# Side-chain preferences at a nanobody interface with an AraC/XylS-type domain

The target is an HTH araC/xylS-type domain-containing protein from Betaproteobacteria: MAAQSGCTADHLSHVFARSTGEHLVAYINRLRLALAAQLLQDTSMAAKQVAWACGFASQSYFSRAFIQHHGMTPTAWRASRHTTRA

The starting binder is a nanobody (VHH): QVQLAESGGGLVQPGGSLRLSCSASGGLDGISVMGWYRQAPGKQRELVASIRLLMLPGTNYADSVKGRFTISRDNVEKRVYLEMNNLKPEDTAVYYCNAIFRLRQYWGQGTQVTVSS

In silico complex, binder last:
Amino acid sequence: MAAQSGCTADHLSHVFARSTGEHLVAYINRLRLALAAQLLQDTSMAAKQVAWACGFASQSYFSRAFIQHHGMTPTAWRASRHTTRA
Amino acid sequence: QVQLAESGGGLVQPGGSLRLSCSASGGLDGISVMGWYRQAPGKQRELVASIRLLMLPGTNYADSVKGRFTISRDNVEKRVYLEMNNLKPEDTAVYYCNAIFRLRQYWGQGTQVTVSS
């Protein structure tokens, strides 16, 4: 698809970054991490199942990205929501 | 925006079967994942089964329902089904349909399943 159009994924990501101030992959991952936080809050799904549902390649990558974005593990996030959401 | 409608719940004896159905406004186009969750009184909503509808197909089941429940899609009627066999009293709950569309989640109203003699 990209090869037939003469436009590579790197080129599309670069154009997106210039027009929005955010790299395309980073933008999509931010949305995935927001969805993951909602599923952790709304359900008792295991982190592996949340990663699967949100389109992450692995639980390990998901957990690291979640920590980087939300500042805590998925498990800690869920626990904090139960203690602060009366 | 996606509106979800569940049907097929009811009262059934232990060992019985039910089939739940979920439809989405506008059909299944663009929905990446659909699934069934259940919530018993005093408990959190738990995953029962989910199915990928877009790109990399696959299914995921809670351990407690493996071998008894089957999630499937019907492209003609544009629905997702949960076939529940060999039902047990611990399967009693409100069952909710969930859909992920454009990286946002949507929930149905829920349908009651009661397994009791």

Numbering is sequential along each chain and follows no antibody scheme. All structures and outcomes are computed rather than measured, with each change in binding reflecting how a structure prediction model rates that variant's interface.

The site is largely helical. Target Leu31, Arg32, Leu35, Leu39 and Asp42 face the binder's CDR3, the target loop from Thr43 to Met45 meets the framework, and target Trp52 lies against CDR2. Each design is made from the current lead, the best design so far, and compared with it.

## CDR2 and the helix facing CDR3

The first design combines Ser50Val and Ile51Phe, at CDR2 positions that only graze target Trp52. The modelled interface deteriorates sharply. No reliable pose emerges, and the effects of the two substitutions cannot be separated.

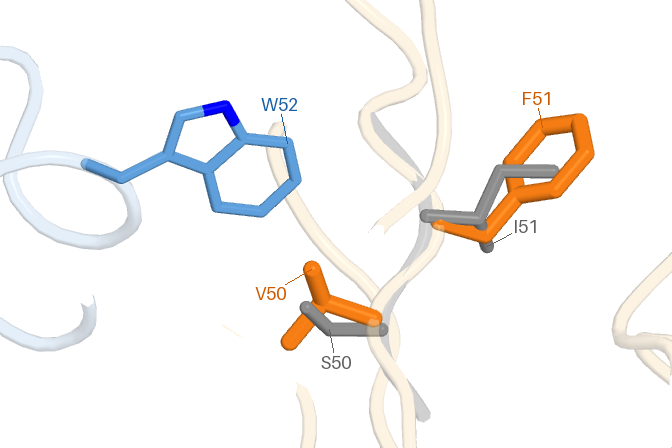
Ser50Val and Ile51Phe are overlaid on the earlier pose near target Trp52, with old side chains gray, new ones orange and target residues blue. Only one of the repeated predictions is pictured each time, with dashes for its possible hydrogen bonds; the text counts only contacts that most of the models share.

Gly58Leu and Gln105Thr replace a glycine at the edge of target Trp52 and a glutamine that lies against target Leu35 and Leu39 while hydrogen bonding to Asp42. The pair is predicted to be very harmful. The binder's placement becomes uncertain, perhaps because threonine lacks glutamine's reach or because leucine constrains CDR2.

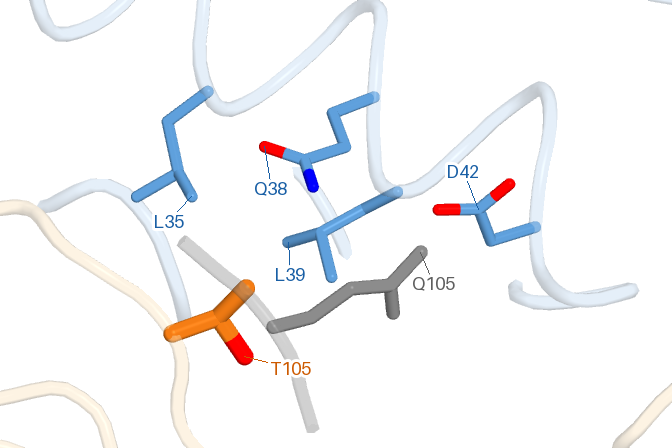
Gln105Thr is shown with target Leu35, Leu39 and Asp42.

Ser50Asn and Arg104Ile alter residues in marginal contact with target Trp52 and Leu35, respectively. The modelled interface improves greatly, and this design becomes the current lead. Asn50 now rests against target Trp52, whereas Ile104 remains peripheral. The added packing may contribute, but neither substitution can be credited alone.

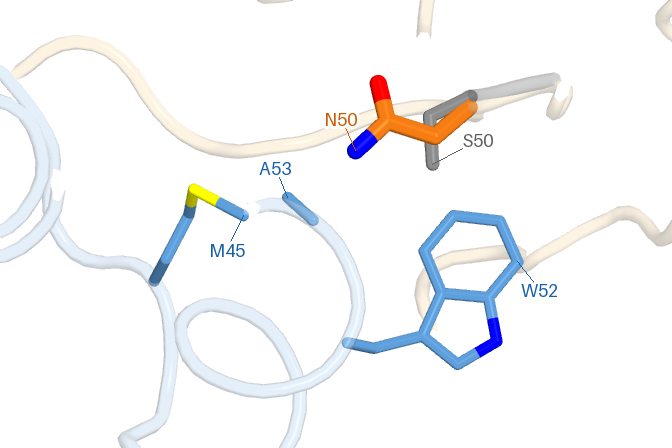
Ser50Asn is shown with target Met45, Trp52 and Ala53.

Arg52Tyr exchanges the binder arginine lying against target Trp52 for an aromatic residue. This single substitution is predicted to be very harmful and leaves no dependable pose. A flexible, positively charged side chain may suit the electron-rich indole better than a rigid ring does.

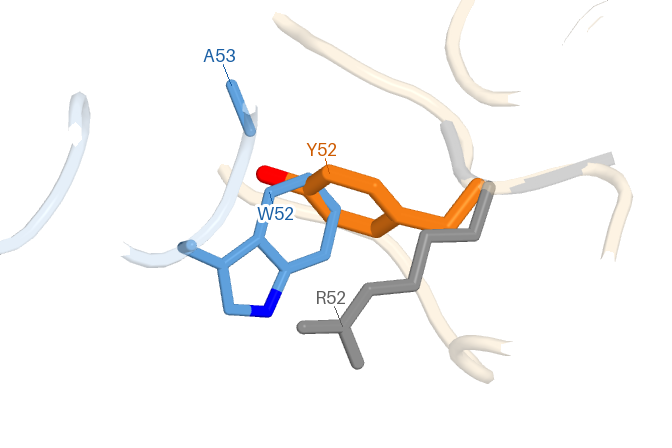
Arg52Tyr is overlaid on the earlier pose beside target Trp52 and Ala53.

In CDR3, Leu103Glu replaces a residue touching target Leu31 and Arg32, while Gln105Ile replaces one that touches Leu35 and hydrogen bonds to Asp42. Together they are predicted to be harmless but offer no gain, and neither is kept. Glu103 retains the contact with target Leu31 and forms a salt bridge with Arg32, and Ile105 meets target Leu35, Gln38 and Leu39. These gains may offset the loss of the hydrogen bond and of binder Gln44's packing against target His82.

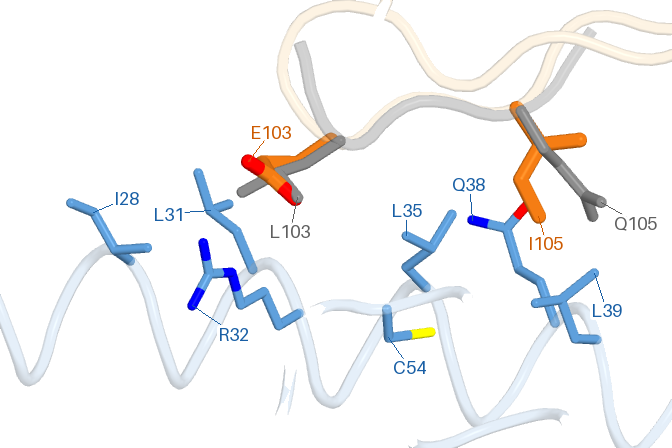
Leu103Glu and Gln105Ile are shown with target Leu31, Arg32, Leu35, Gln38 and Leu39.

Arg52Gly removes the side chain beside target Trp52, and Ile100Phe enlarges the one against target Leu35 and Ala53. The modelled interface deteriorates severely, with no settled pose. Lost packing at the first position and crowding at the second are both plausible causes.

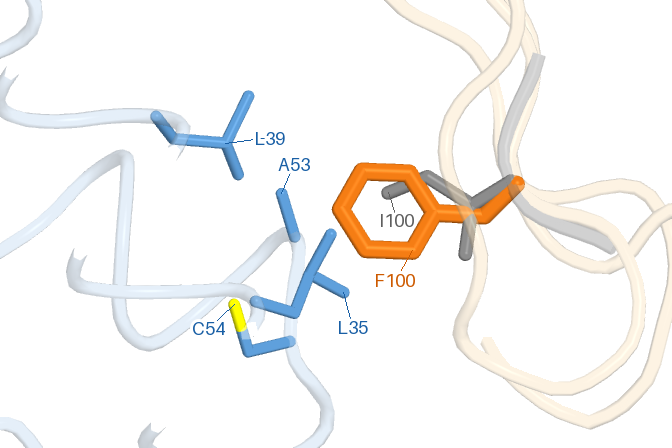
Ile100Phe is overlaid on the earlier pose near target Leu35 and Ala53.

Gln105Leu puts an aliphatic side chain in place of the glutamine that contacts target Leu35 and bonds to Asp42. The substitution is predicted to be helpful and joins Asn50 and Ile104 in the current lead. Leu105 sits against target Gln38 and Leu39. Elsewhere, binder Gln44 gains contact with target Thr43, and binder Val33 eases away from target Ala53. Nonpolar packing along this helix appears to be worth more than the hydrogen bond.

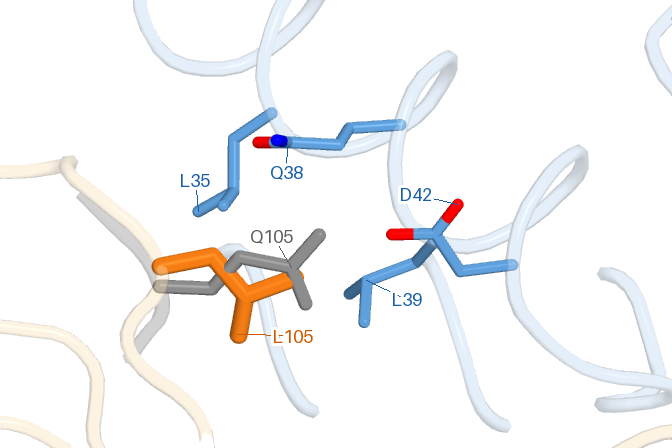
Gln105Leu is shown with target Leu35, Gln38, Leu39 and Asp42.

Val33Phe and Leu105Tyr introduce rings at a CDR1 position brushing target Ala53 and at the position against target Gln38 and Leu39. A large deterioration of the modelled interface follows, and the binder cannot be placed reliably. Tyrosine may be too bulky for the space leucine fills, although Phe33 could also contribute.

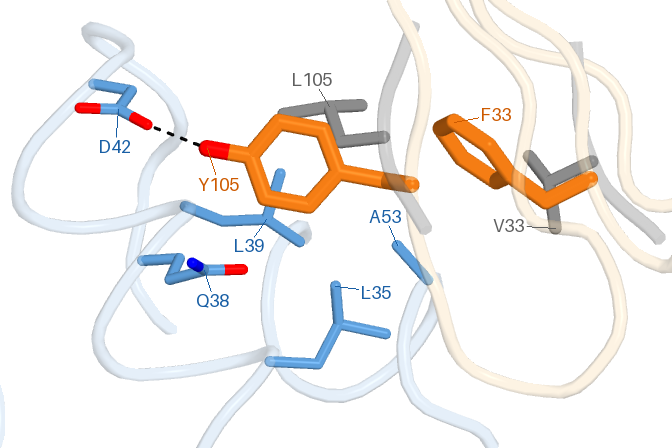
Leu105Tyr and Val33Phe are shown with target Gln38, Leu39 and Ala53.

Asn50Asp puts a negative charge on the residue against target Trp52, while Leu105Phe changes the contact with target Gln38 and Leu39. This design is predicted to be very harmful to binding. Without a trustworthy pose, the cost of burying a carboxylate and the bulk of the ring remain only possible explanations.

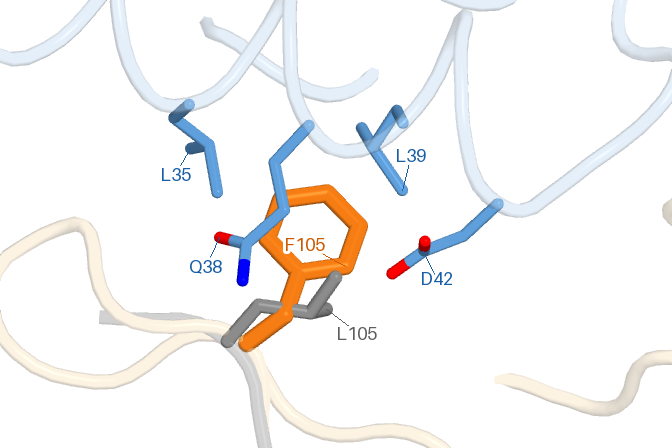
Leu105Phe is overlaid on the earlier pose near target Leu35, Gln38 and Leu39.

## The surfaces around target Trp52 and Leu35

Arg52Phe and Thr59Tyr change two CDR2 residues, the first packed against target Trp52 and the second just reaching it. The modelled interface deteriorates. The binder adopts a different pose, in which Phe52 meets target Cys54 and Tyr59 has no consistent partner. This suggests that the arginine helps hold CDR2 at the tryptophan.

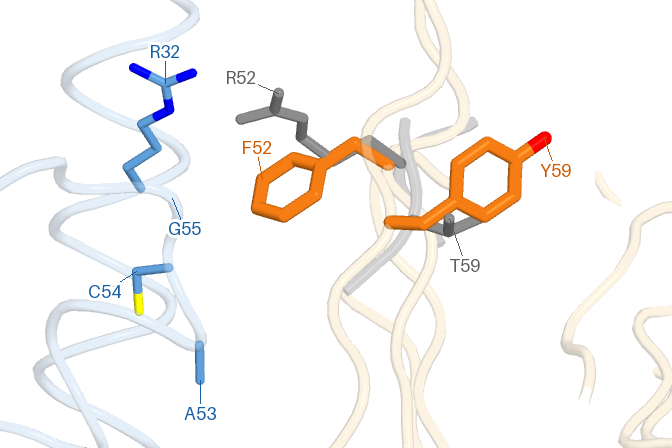
Arg52Phe and Thr59Tyr are shown with target Arg32, Ala53 and Cys54, with the old binder overlaid on the new pose.

Arg52Phe is next paired with Leu105Arg, altering the contact with target Trp52 and that with Gln38 and Leu39. The predicted harm is large, and no pose is well defined. Beyond removing the cation from CDR2, the design brings charge to a leucine-rich surface, which is probably unfavorable.

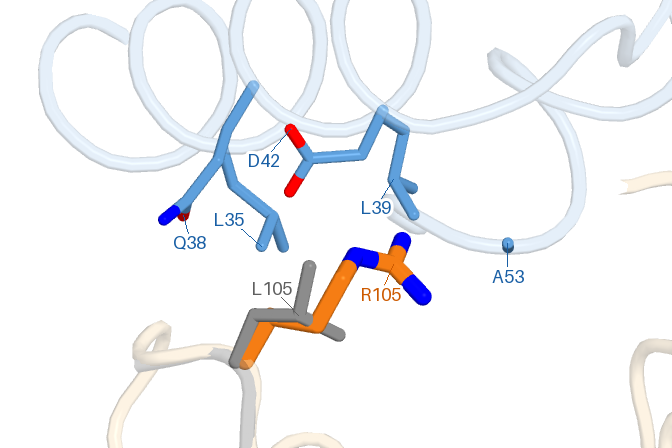
Leu105Arg is overlaid on the earlier pose near target Leu35, Leu39 and Asp42.

Gly58Ser and Ile100Thr add hydroxyl groups at positions that, respectively, skim target Trp52 and press against Leu35. The combination is predicted to be harmful. Ser58 stays peripheral, Thr100 scarcely reaches target Leu35, and binder Leu103 loses target Arg32. Binder Arg52 gains a hydrogen bond to the target Trp52 backbone and Leu105 gains contact with target Leu35, but these apparently fail to repay the lost packing.

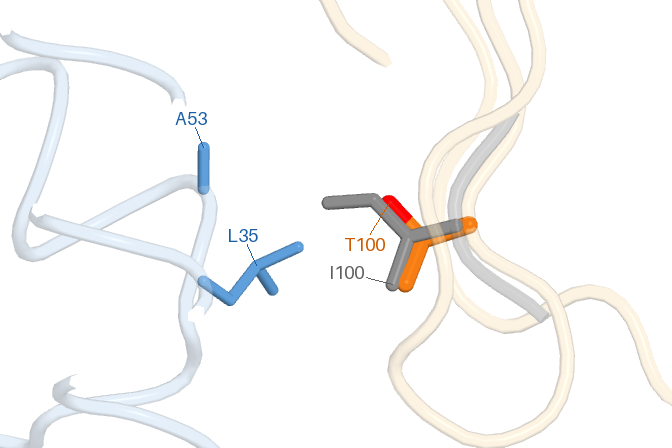
Ile100Thr is shown with target Leu35 and Ala53.

Arg52Leu and Leu103Asp replace the partner of target Trp52 and that of target Leu31 and Arg32. Here the modelled interface deteriorates steeply, leaving the pose unresolved. The missing cation may be responsible, or aspartate may be too short to combine packing and ion pairing as glutamate does.

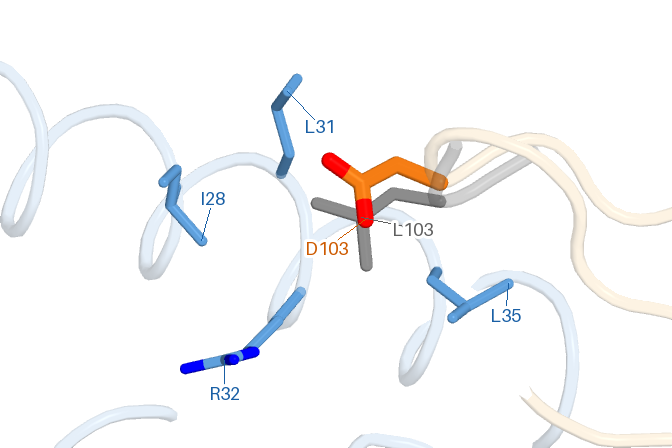
Leu103Asp is overlaid on the earlier pose near target Leu31 and Arg32.

Val33Tyr enlarges the residue brushing target Ala53, and Arg52Lys changes the one against target Trp52. The modelled interface improves, and both substitutions enter the current lead. Tyr33 contacts target Trp52 and Ala53, while Lys52 lies against the tryptophan and hydrogen bonds to its backbone. Binder Asn50 gains a hydrogen bond to target Gln49, binder Asn60 moves from the tryptophan to that glutamine, and binder Trp107 gains packing against target Asp42. The pair probably encloses the tryptophan more fully while preserving the positive charge, though their separate contributions are unknown.

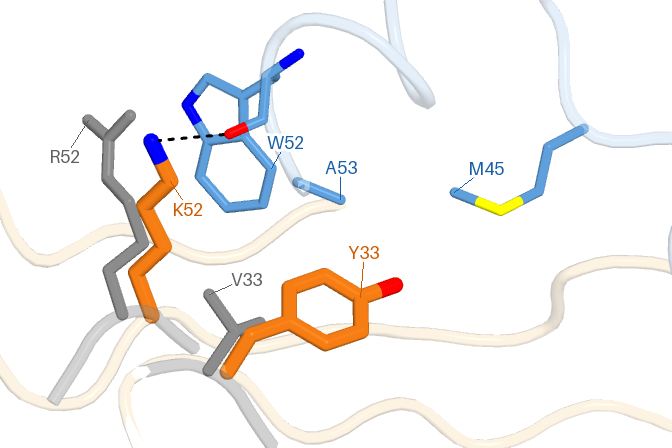
Val33Tyr and Arg52Lys are shown with target Met45, Trp52 and Ala53.

## CDR1, CDR2 and their neighbors

Tyr33His alters the ring against target Trp52 and Ala53, and Leu105Phe alters the side chain now touching target Leu35 and Leu39. The pair is predicted to be very harmful, and no convincing pose results. Histidine offers less nonpolar surface than tyrosine, which may matter. A ring at binder position 105 also accompanies a large loss once again, though always with a second substitution.

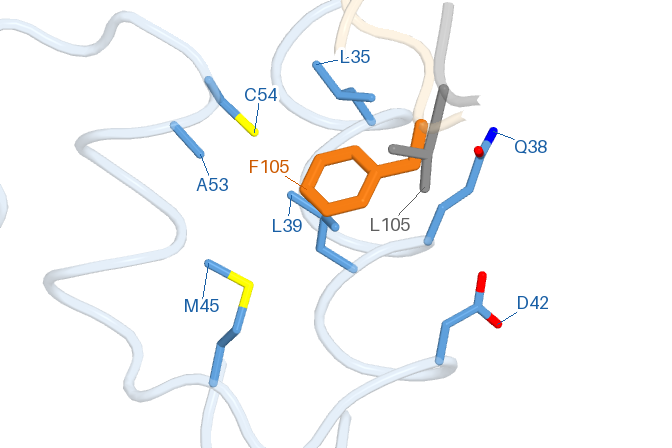
Leu105Phe is overlaid on the earlier pose among target Leu35, Gln38, Leu39 and Asp42.

Asn50Ser restores the starting residue where asparagine bonds to target Gln49 and rests against Trp52. The modelled interface is essentially unchanged, and the current lead keeps Asn50. Serine only grazes the tryptophan, but binder Asn60 returns there from target Gln49, perhaps compensating. Asparagine thus seems dispensable in this background, which cautions against assigning it the earlier gain shared with Arg104Ile.

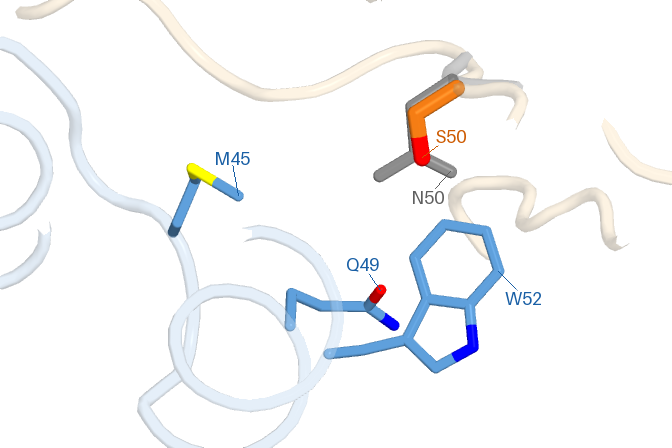
Asn50Ser is shown with target Met45, Gln49 and Trp52.

Tyr33Leu and Lys52Val put aliphatic residues in place of two partners of target Trp52, the first of which also touches Ala53. The modelled interface deteriorates greatly. No pose can be trusted, but losing the ring, the charge and the hydrogen bond together is a likely cause.

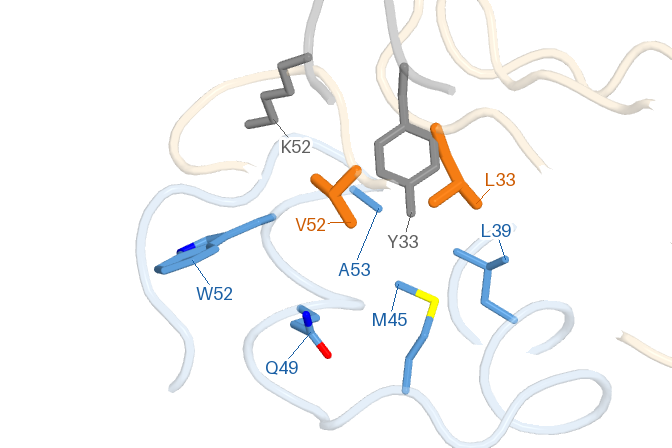
Tyr33Leu and Lys52Val are shown with target Gln49, Trp52 and Ala53.

Thr59Leu changes a residue on the fringe of target Trp52. It is predicted to be harmless, without benefit, and is not carried forward. Leucine makes equally little contact, suggesting that this side chain contributes little to the interface.

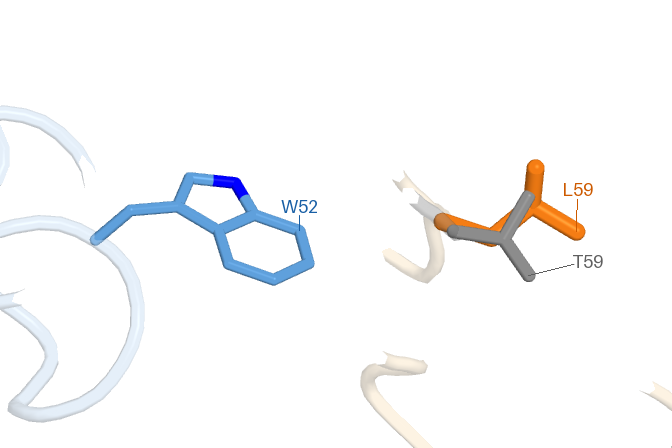
Thr59Leu is shown beside target Trp52.

Lys52Trp replaces the lysine that packs against and bonds to target Trp52, while Ile100Val shortens the residue touching target Leu35 and Ala53. The prediction is that the pair is harmful. The pose shifts, bringing the binder's new tryptophan against target Leu31, Arg32, Leu35 and Cys54, and binder Val100 against target Leu31. Binder Tyr33 leaves target Trp52 and Ala53 for Leu35, and binder Tyr37 trades target Thr43 for Leu39. The new contacts apparently do not make up for those abandoned.

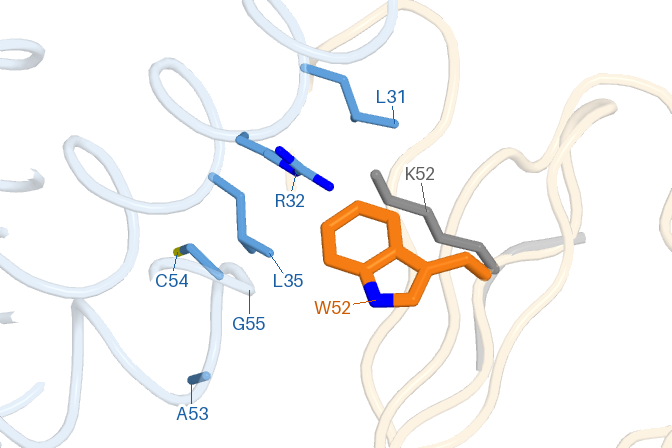
Lys52Trp is shown with target Leu31, Arg32, Leu35 and Cys54, with the old binder overlaid on the new pose.

## The interface as a whole

The best design carries Val33Tyr, Ser50Asn, Arg52Lys, Arg104Ile and Gln105Leu. Its interface is modelled with confidence and is predicted to be far better than the starting one.

Its sequence is: QVQLAESGGGLVQPGGSLRLSCSASGGLDGISYMGWYRQAPGKQRELVANIKLLMLPGTNYADSVKGRFTISRDNVEKRVYLEMNNLKPEDTAVYYCNAIFRLILYWGQGTQVTVSS

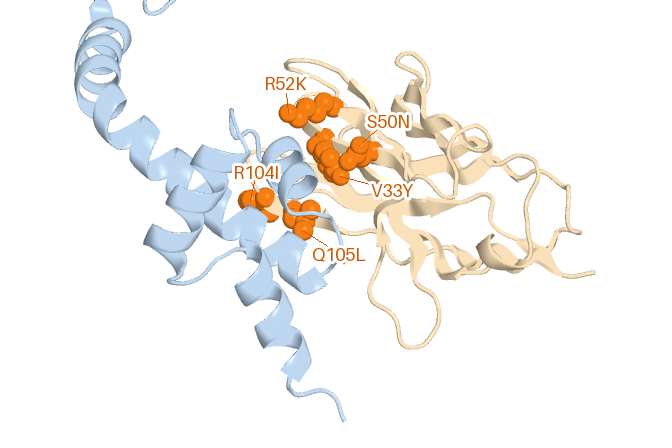
The whole complex is shown with the target pale blue, the binder pale orange and the side chains that differ from the start as orange spheres.

Around target Trp52, the predictions favor a long, positively charged side chain at binder position 52, with the best result from lysine paired with Tyr33. Position 50 accepts a small, neutral polar residue, either asparagine or serine. Along the target surface formed by Leu31, Leu35 and Leu39, they favor aliphatic binder residues: Ile100, Leu103 and Leu105. Glutamate at 103 is tolerated alongside Ile105, and the contacts reveal no clear role for the retained Ile104. The unaltered framework residues Tyr37, Gln44, Arg45, Leu47 and Trp107 hold the target stretch from Asp42 to Met45.

The predictions argue against uncharged residues at binder position 52. Less firmly, because the evidence comes from paired substitutions, they also disfavor rings, arginine or threonine at 105, larger or smaller replacements for Ile100, and aspartate at 50 or 103.